The target is a glutaredoxin domain-containing protein from Cuscuta epithymum.

Target sequence: MAEMVNDLANEHPVVLFRKDEECCQCESIISLVQGNYGASLQIYNLDEQEEGDAMKEHLQSLGQLPAVYMGGNHLGSTEELLSMSITGTLKPTLLQVGAIFL

Starting binder sequence: MVEEYLKEIKKEYEKKGSFTYYIVFERKSRKIELEFEFKKNGIRVIIRKNGEYVGSVEVKLSGKKLIEIAEFHLSVVKKYIEENQ

A model of the two together, with the target as the first chain:
């Protein structure tokens, strides 16, 4: 199951795995990433995925849902991404992983 | 302190539904300004760090979910301010 999650996470510069669309914190980070920075963001609603329950279990062993990957690496959840914006590291990281271009 | 800000925000939301709520968190060399612009169908959050614009978000949601978004931002900013004691 880790292989499946990692494969999906590696197909896009920034990936958000969430249970479903009922995620208020997700809306904030989607707006931040897509709206504020114009970055590419891939969203997976795990309730819609064939192996979704197993992927949820794997991701919950790493941290909490929703889960954010940047450049194929597990970052954490919505809190960690918002924290990166406040610390000033979000934009440089988005550039590095190819989610935005100059 | 987050709980006290949320109580005030909830009171204003029930009373007006459309208002701006401004908060400053400052500790040592760290200063974060949060501006919450509440509308009937959305919330805009503006963040400044040491006087400089960091970013903003705009979310189109309604009701209780707007308060949850404010809580999310308040909690993260408070944690940032309290780190590096």
């Amino acid at each position: 199951m880790a292989e499946m999650v990692n494969d999906l996470a590696n197909e896009h510069p920034v990936v958000l795995f969430r249970k479903d669309e009922e995620c208020c914190q997700c809306e904030s980070i989607i707006s931040l990433v897509q709206g504020n920075y114009g970055a590419s963001l891939q969203i997976y609603n795990l309730d819609e995925q064939e192996e979704g329950d197993a992927m949820k279990e794997h991701l919950q062993s790493l941290g909490q849902l929703p889960a954010v990957y940047m450049g194929g690496n597990h970052l954490g959840s919505t809190e960690e991404l918002l924290s990166m914006s406040i610390t000033g590291t979000l934009k440089p990281t988005l550039l590095q992983v190819g989610a935005i271009f100059l | 302190m987050v709980e006290e800000y949320l109580k005030e925000i909830k009171k204003e939301y029930e009373k007006k539904g459309s208002f701006t709520y401004y908060i400053v968190f400052e500790r040592k060399s760290r200063k974060i300004e949060l501006e919450f612009e509440f509308k009937k169908n959305g919330i805009r959050v503006i963040i400044r760090k040491n006087g400089e614009y960091v970013g903003s978000v705009e979310v189109k949601l309604s009701g209780k979910k707007l308060i949850e978004i404010a809580e999310f931002h308040l909690s993260v900013v408070k944690k940032y301010i309290e780190e590096n004691q």

All structures and binding outcomes here are computed predictions, and none comes from an experiment.

## Variant 1

K49W/E68L/F72L, made in the starting binder, is predicted to be severely damaging. Originally, K49 on strand 3 hydrogen-bonds to the backbone of target I86. On the binder's second helix, E68 rests against target C24, and F72 lies across target Q25, S28, I29, T78, E79 and L82. The variant yields no reliable bound model, so its new contacts are unknown. The starting design remains the running best.

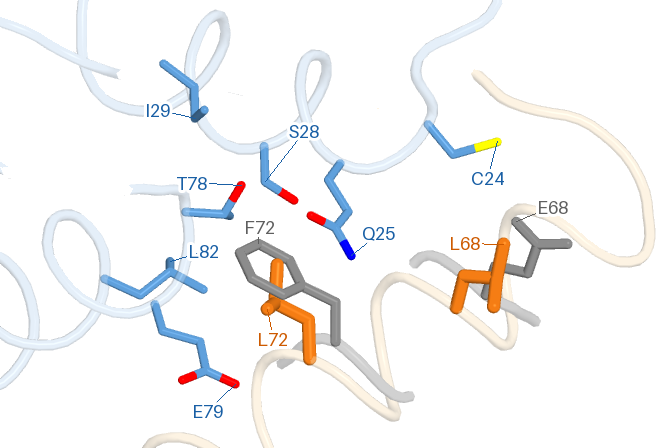
F72L and E68L are shown with target C24, S28, I29 and L82, with old side chains gray, new ones orange and target residues blue. The close-ups each come from a single predicted structure, whose polar contacts are dashed; some don't hold up in repeat predictions, and the text doesn't count them.

## Variant 2

The prediction for E68D/F72V/V77A is also severely damaging. D68 trades the contact with target C24 for a backbone hydrogen bond to target Q25. The small V72 still meets target T78, E79 and L82 but cannot reach Q25, S28 or I29, while position 77 only grazes target I86 before and after. Elsewhere, binder Y53 loses its hydrogen bond to target N36. Thinner packing may contribute, though no replacement is isolated.

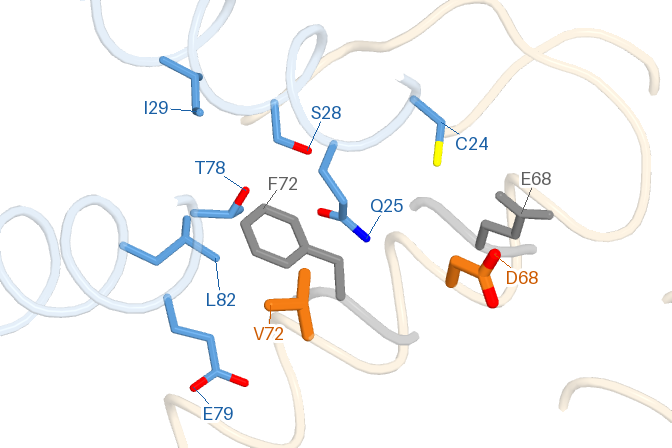
F72V and E68D are shown with target C24, Q25, S28, T78 and L82.

## Variant 3

Y53V/K65Y/V76Y is predicted to do severe damage. On strand 4, V53 lacks the hydroxyl to hydrogen-bond with target N36. On the second helix, Y65 stays against target C24 but gives up lysine's salt bridge to target E22. Y76 keeps target E79 and L82 and exchanges S83 for I86. Its bulk may disturb its neighbors, since binder F72 loses target I29 and binder Y80 loses target T87.

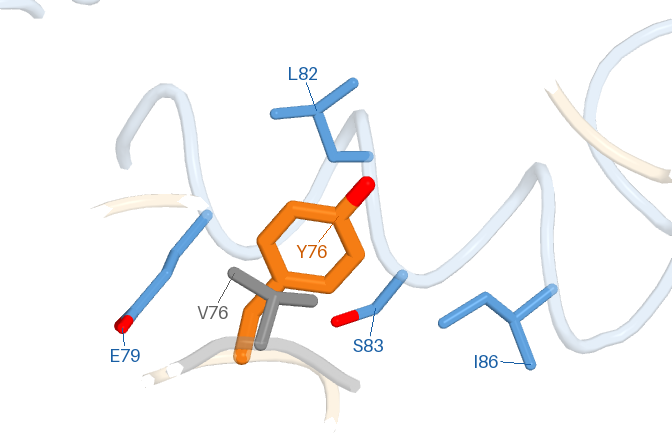
V76Y is shown with target E79, L82, S83 and I86.

## Variant 4

K49Y/E58K/E68H/K79F is predicted to be damaging. Y49 leans on target I86 instead of hydrogen-bonding to its backbone. F79, on the second helix, touches target E79, E80 and S83 but forfeits the salt bridge to E79. K58 keeps strand 4's backbone bond to target S31, and H68 stays beside target C24. An aromatic ring is plausibly a poorer partner than lysine for acidic side chains or an exposed carbonyl.

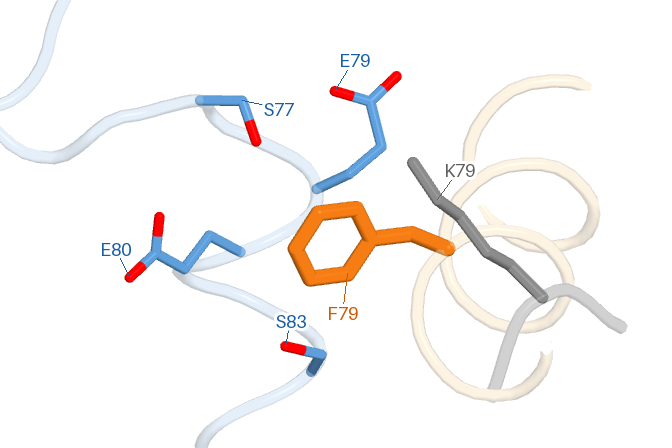
K79F is shown with target S77, E79, E80 and S83.

## Variant 5

E58R/L61F/F72M is predicted to be tolerated, with no real gain, so the running best stays. R58 retains the bond to target S31, which uses the binder's backbone. In the loop after strand 4, F61 contacts target E22, C23 and C24, where leucine met E27. M72 keeps only target E79 from phenylalanine's broad footprint. The new loop contacts may offset that loss, so a ring at 72 does not appear indispensable.

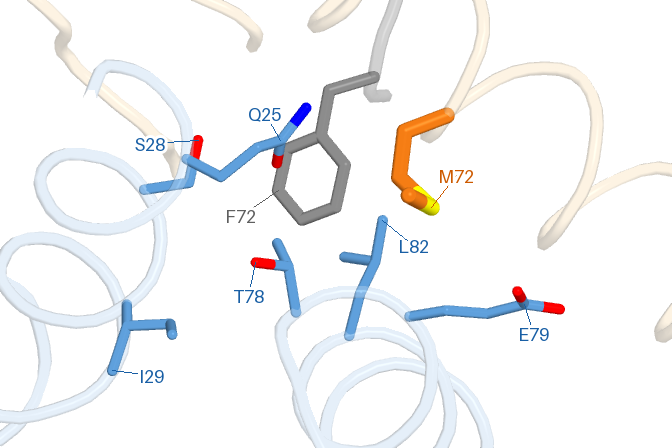
F72M is shown with target Q25, S28, I29, T78, E79 and L82.

## Variant 6

Severe damage is predicted for S56G/E68D/V76S. In the running best, S56 forms a backbone hydrogen bond with target N36, E68 touches target C24, and V76 sits against target E79, L82 and S83. No dependable complex emerges for the variant. Glycine could loosen strand 4, and serine offers target L82 little nonpolar surface, but both explanations are inferences.

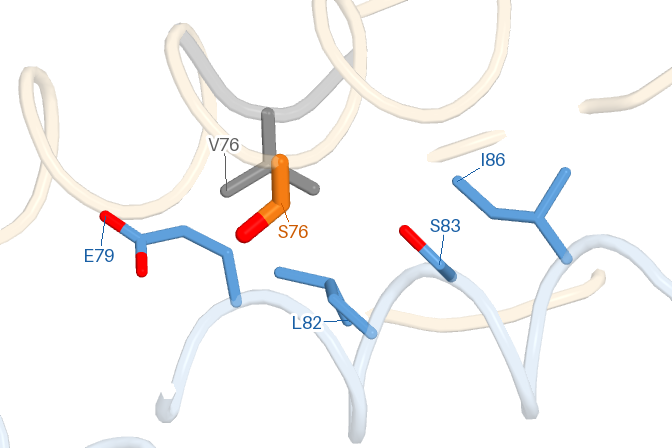
V76S is shown with target E79, L82, S83 and I86.

## Variant 7

K65G/F72Y/K79M/Y80M is predicted to be severely damaging. Y72 adds hydrogen bonds to target T78 and the backbone of E79, but loses target S28 and I29. G65 and M79 surrender the salt bridges to target E22 and E79, respectively. At the far end of the second helix, M80 meets target S83 and I86, where tyrosine covered I86 and T87. Binder K49 and Y53 also lose their hydrogen bonds, and the new bonds apparently cannot repay all these losses.

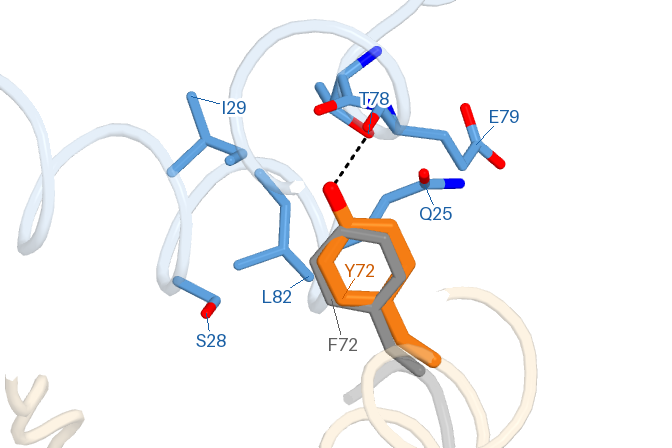
F72Y is shown with target Q25, S28, I29, T78, E79 and L82.

## Variant 8

K49R/F72G/Y80F, too, comes out as severely damaging in the prediction. Its placement on the target is too uncertain to read contacts from. R49 preserves the charge of the lysine that bonds to target I86, and F80 preserves the ring that lies over target I86 and T87. G72 is the likeliest cause, although untested alone, since it removes a broadly contacting side chain and tends to destabilize a helix.

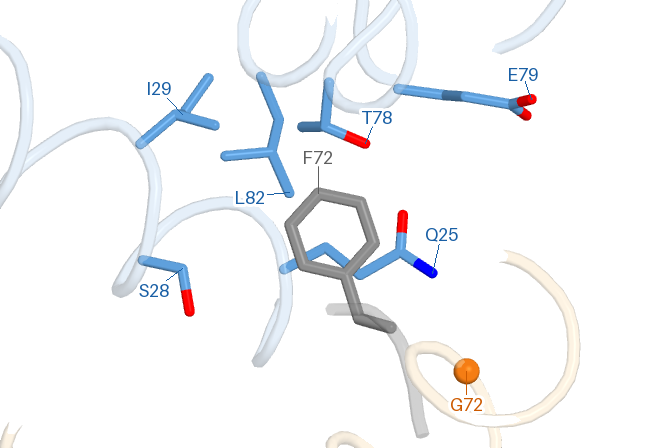
F72G is shown with target S28, I29, T78 and L82, with the variant laid onto the earlier design's pose.

## Variant 9

For K49I/E58A/V76I, the predicted effect is severely damaging. I49 only brushes target I86 and has no side-chain donor for its backbone. A58 keeps the backbone bond to target S31, and I76 adds target I86 to valine's contacts. Losing the lysine's hydrogen bond may matter, but these modest changes do not fully explain so large a drop.

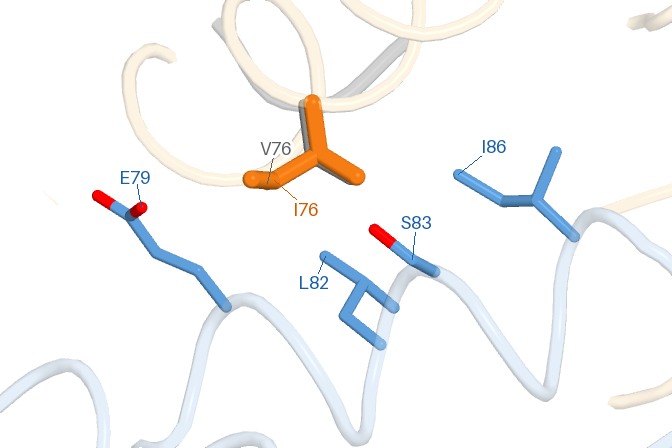
V76I is shown with target E79, L82, S83 and I86.

## Variant 10

G55Y/K65Y/I69H/Y80M is predicted to be severely damaging. On strand 4, where glycine hardly reached target N36, Y55 contacts target L32, L82, S85 and I86. Y65 turns the salt bridge with target E22 into a hydrogen bond. On the same helix, H69 keeps target C24 and bonds to target S28, while M80 exchanges target T87 for S83. The contacts look richer overall and do not account for the outcome.

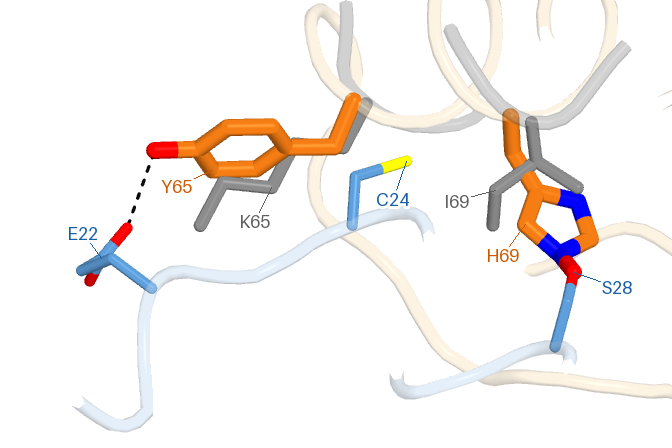
I69H and K65Y are shown with target E22, C24 and S28.

## Variant 11

Predictions rate V57D/K65P/E68Q as severely damaging. V57, on strand 4, lies against target S31 and L32, whereas D57 leaves both and hydrogen-bonds to target S28. P65 loses the salt bridge to target E22 and most of its contact with C24, which Q68 still touches. A charge near a nonpolar patch and a proline in a helix are both plausible costs.

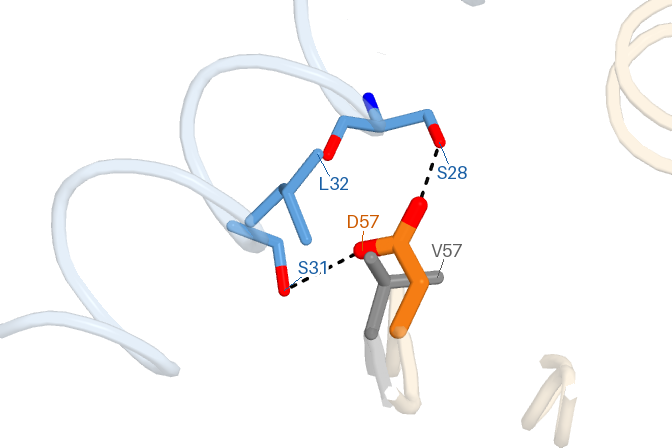
V57D is shown with target S28, S31 and L32.

## Variant 12

G55I/S56N/V57T is predicted to be advantageous and becomes the running best. I55 places a hydrophobic side chain against target L32 and L82, where glycine offered none. N56 preserves the backbone bond to target N36, and T57, shaped much like valine, keeps target S31 and L32.

Nearby, binder V54 gains a backbone bond to target S85 and contact with I86, and binder V59 reaches target S28. Binder Y53 loses its bond to target N36, which therefore seems dispensable. Closer packing along strand 4 is a reasonable explanation, though the credit belongs to the replacements together.

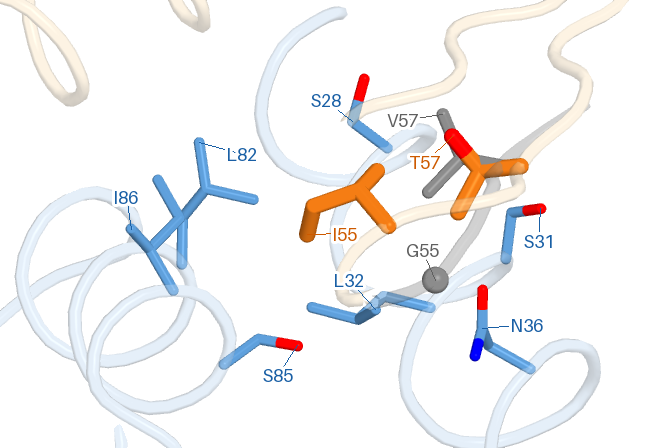
V57T and G55I are shown with target S31, L32, N36 and L82.

## Variant 13

Added to that design, K10R/V54I/I69V/V77A is predicted to be advantageous, and the whole set is carried forward. I54 stays against target I86, while its backbone bond moves from target S85 to N36. V69 draws back from target C24, and A77, like valine, only skims target I86. Position 10, on the first helix, has no lasting target contact either way.

Binder I55 loses target L82, binder T57 loses target L32, and binder K65 loses its salt bridge to target E22. The contacts leave the improvement largely unexplained.

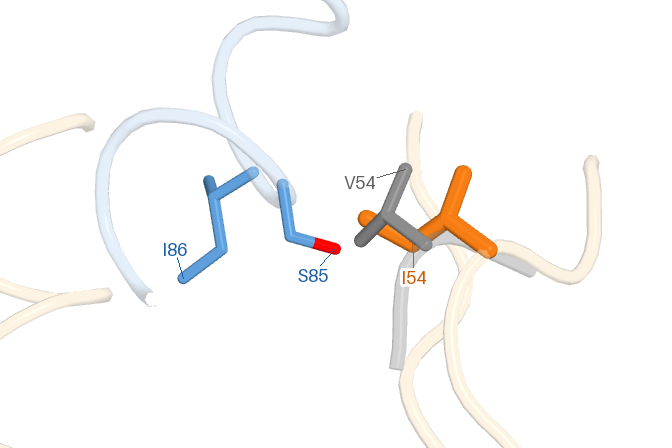
V54I is shown with target S85 and I86.

## Variant 14

Against the new running best, N56R/E58Y/V76A/Y80L is predicted to be damaging. R56 and Y58 maintain the backbone bonds to target N36 and S31. L80 keeps target I86 and T87 and adds S83. A76, however, retains only target L82, whereas valine also reached E79, S83 and I86, and binder K79 loses its salt bridge. Alanine may be too small to fill this site.

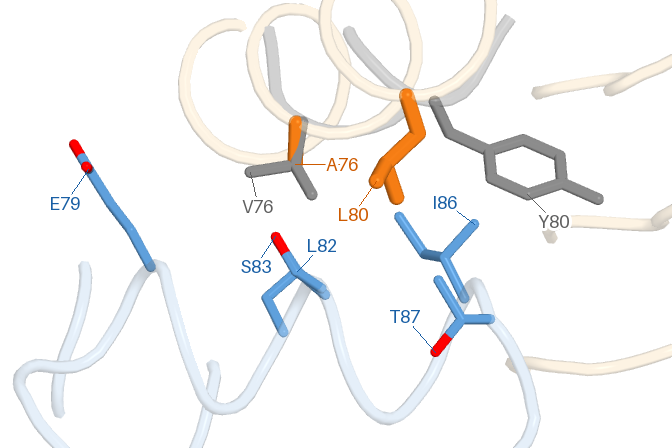
V76A and Y80L are shown with target E79, L82, S83, I86 and T87.

## Variant 15

I47V/T57I/L61M is predicted to be tolerated, and the running best is unchanged. I57 gives up threonine's hydrogen bond to the backbone of target S31 but contacts target S31, L32 and N36, possibly an even exchange. M61 touches target C24 and E27 as leucine does, and position 47 on strand 3 remains without a stable contact. Binder K65 regains its salt bridge and binder H73 bonds to target S28, with no net benefit.

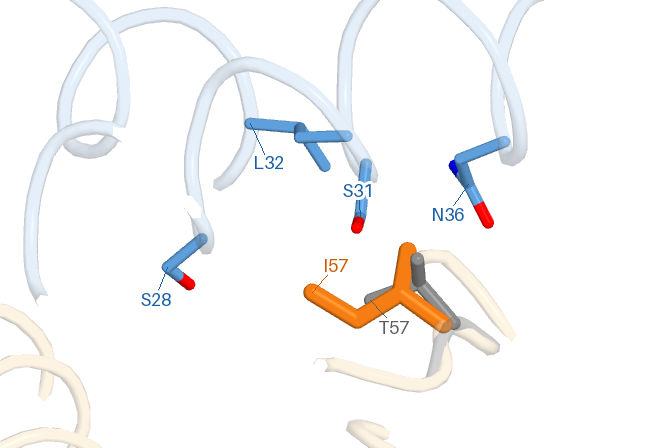
T57I is shown with target S28, S31, L32 and N36.

## Variant 16

The models find V59A/L61F/K65E damaging. On strand 4, A59 keeps target E27 but loses S28, and binder I55 separates from target L32. F61 adds target C23 to leucine's contacts. E65 sits more closely against target C24 but puts a negative charge near target E22. Since L61F also appears in a tolerated variant, reduced strand packing or charge repulsion seems the likelier cause.

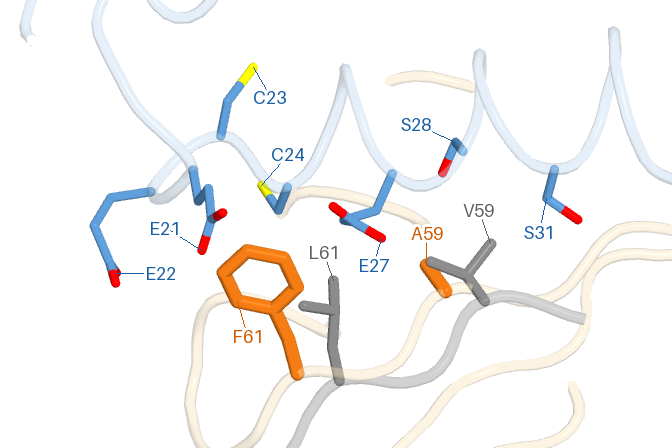
L61F and V59A are shown with target C23, C24, E27 and S28.

## Variant 17

F72L/K79E/Y80V is predicted to be damaging. L72 retains only target E79 and L82 from the ring's footprint. Binder E79 loses the salt bridge and may repel target E79. V80 still meets target I86 and T87, but binder I54 and V76 lose target I86, and binder K49 loses its bond to the backbone of target T87. Smaller side chains and the charge reversal may both contribute.

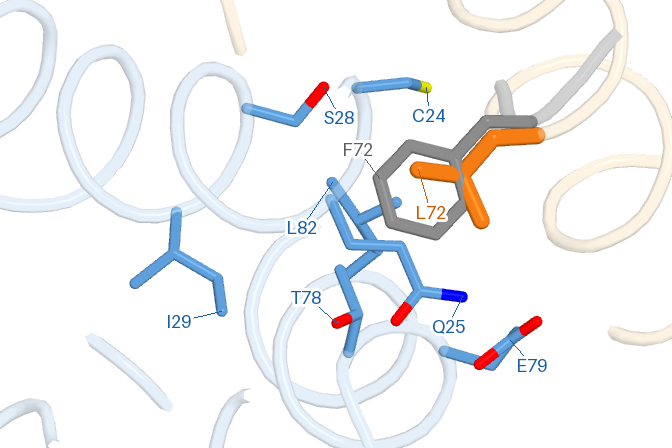
F72L is shown with target Q25, S28, I29, T78, E79 and L82.

## What the target wants

The overall best is variant 13, which carries K10R/V54I/G55I/S56N/V57T/I69V/V77A. It is predicted to bind far better than the starting design, with a confidently modelled interface.

Final binder sequence: MVEEYLKEIRKEYEKKGSFTYYIVFERKSRKIELEFEFKKNGIRVIIRKNGEYIINTEVKLSGKKLIEVAEFHLSVAKKYIEENQ

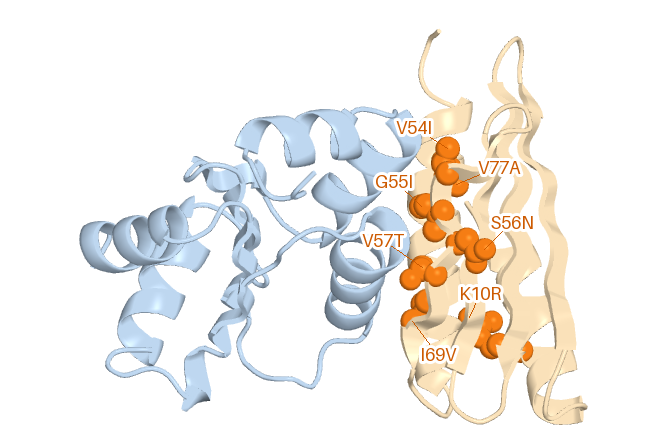
The final complex is shown with the target pale blue, the binder pale orange and side chains that differ from the start as orange spheres.

Along binder strand 4, the predictions favor backbone hydrogen bonds from positions 54 and 56 to target N36, and from 58 to target S31. They favor branched, uncharged side chains around these bonds: isoleucine at 54 against target I86, isoleucine at 55 against target L32, threonine or isoleucine at 57 against target S31, and valine at 59 against target E27 and S28. Loop position 61 accepts leucine, methionine or phenylalanine near target C24.

On the binder's second helix, they favor F72 spanning the target helices that carry S28 and L82, although methionine is tolerated in one combination. H73 and the compact V76 cover target L82, Y80 covers target I86 and T87, and E68 borders target C24. Binder K79 pairs with target E79, and K49 on strand 3 donates hydrogen bonds to the backbone of target I86 and T87.

The predictions disfavor variants that replace the lysines at 49, 65 or 79, change E68, V76 or Y80, put a very small residue at 72, or place aspartate at 57. Because every replacement is made alongside others, these are tendencies of combinations, and extra contacts alone do not ensure better predicted binding.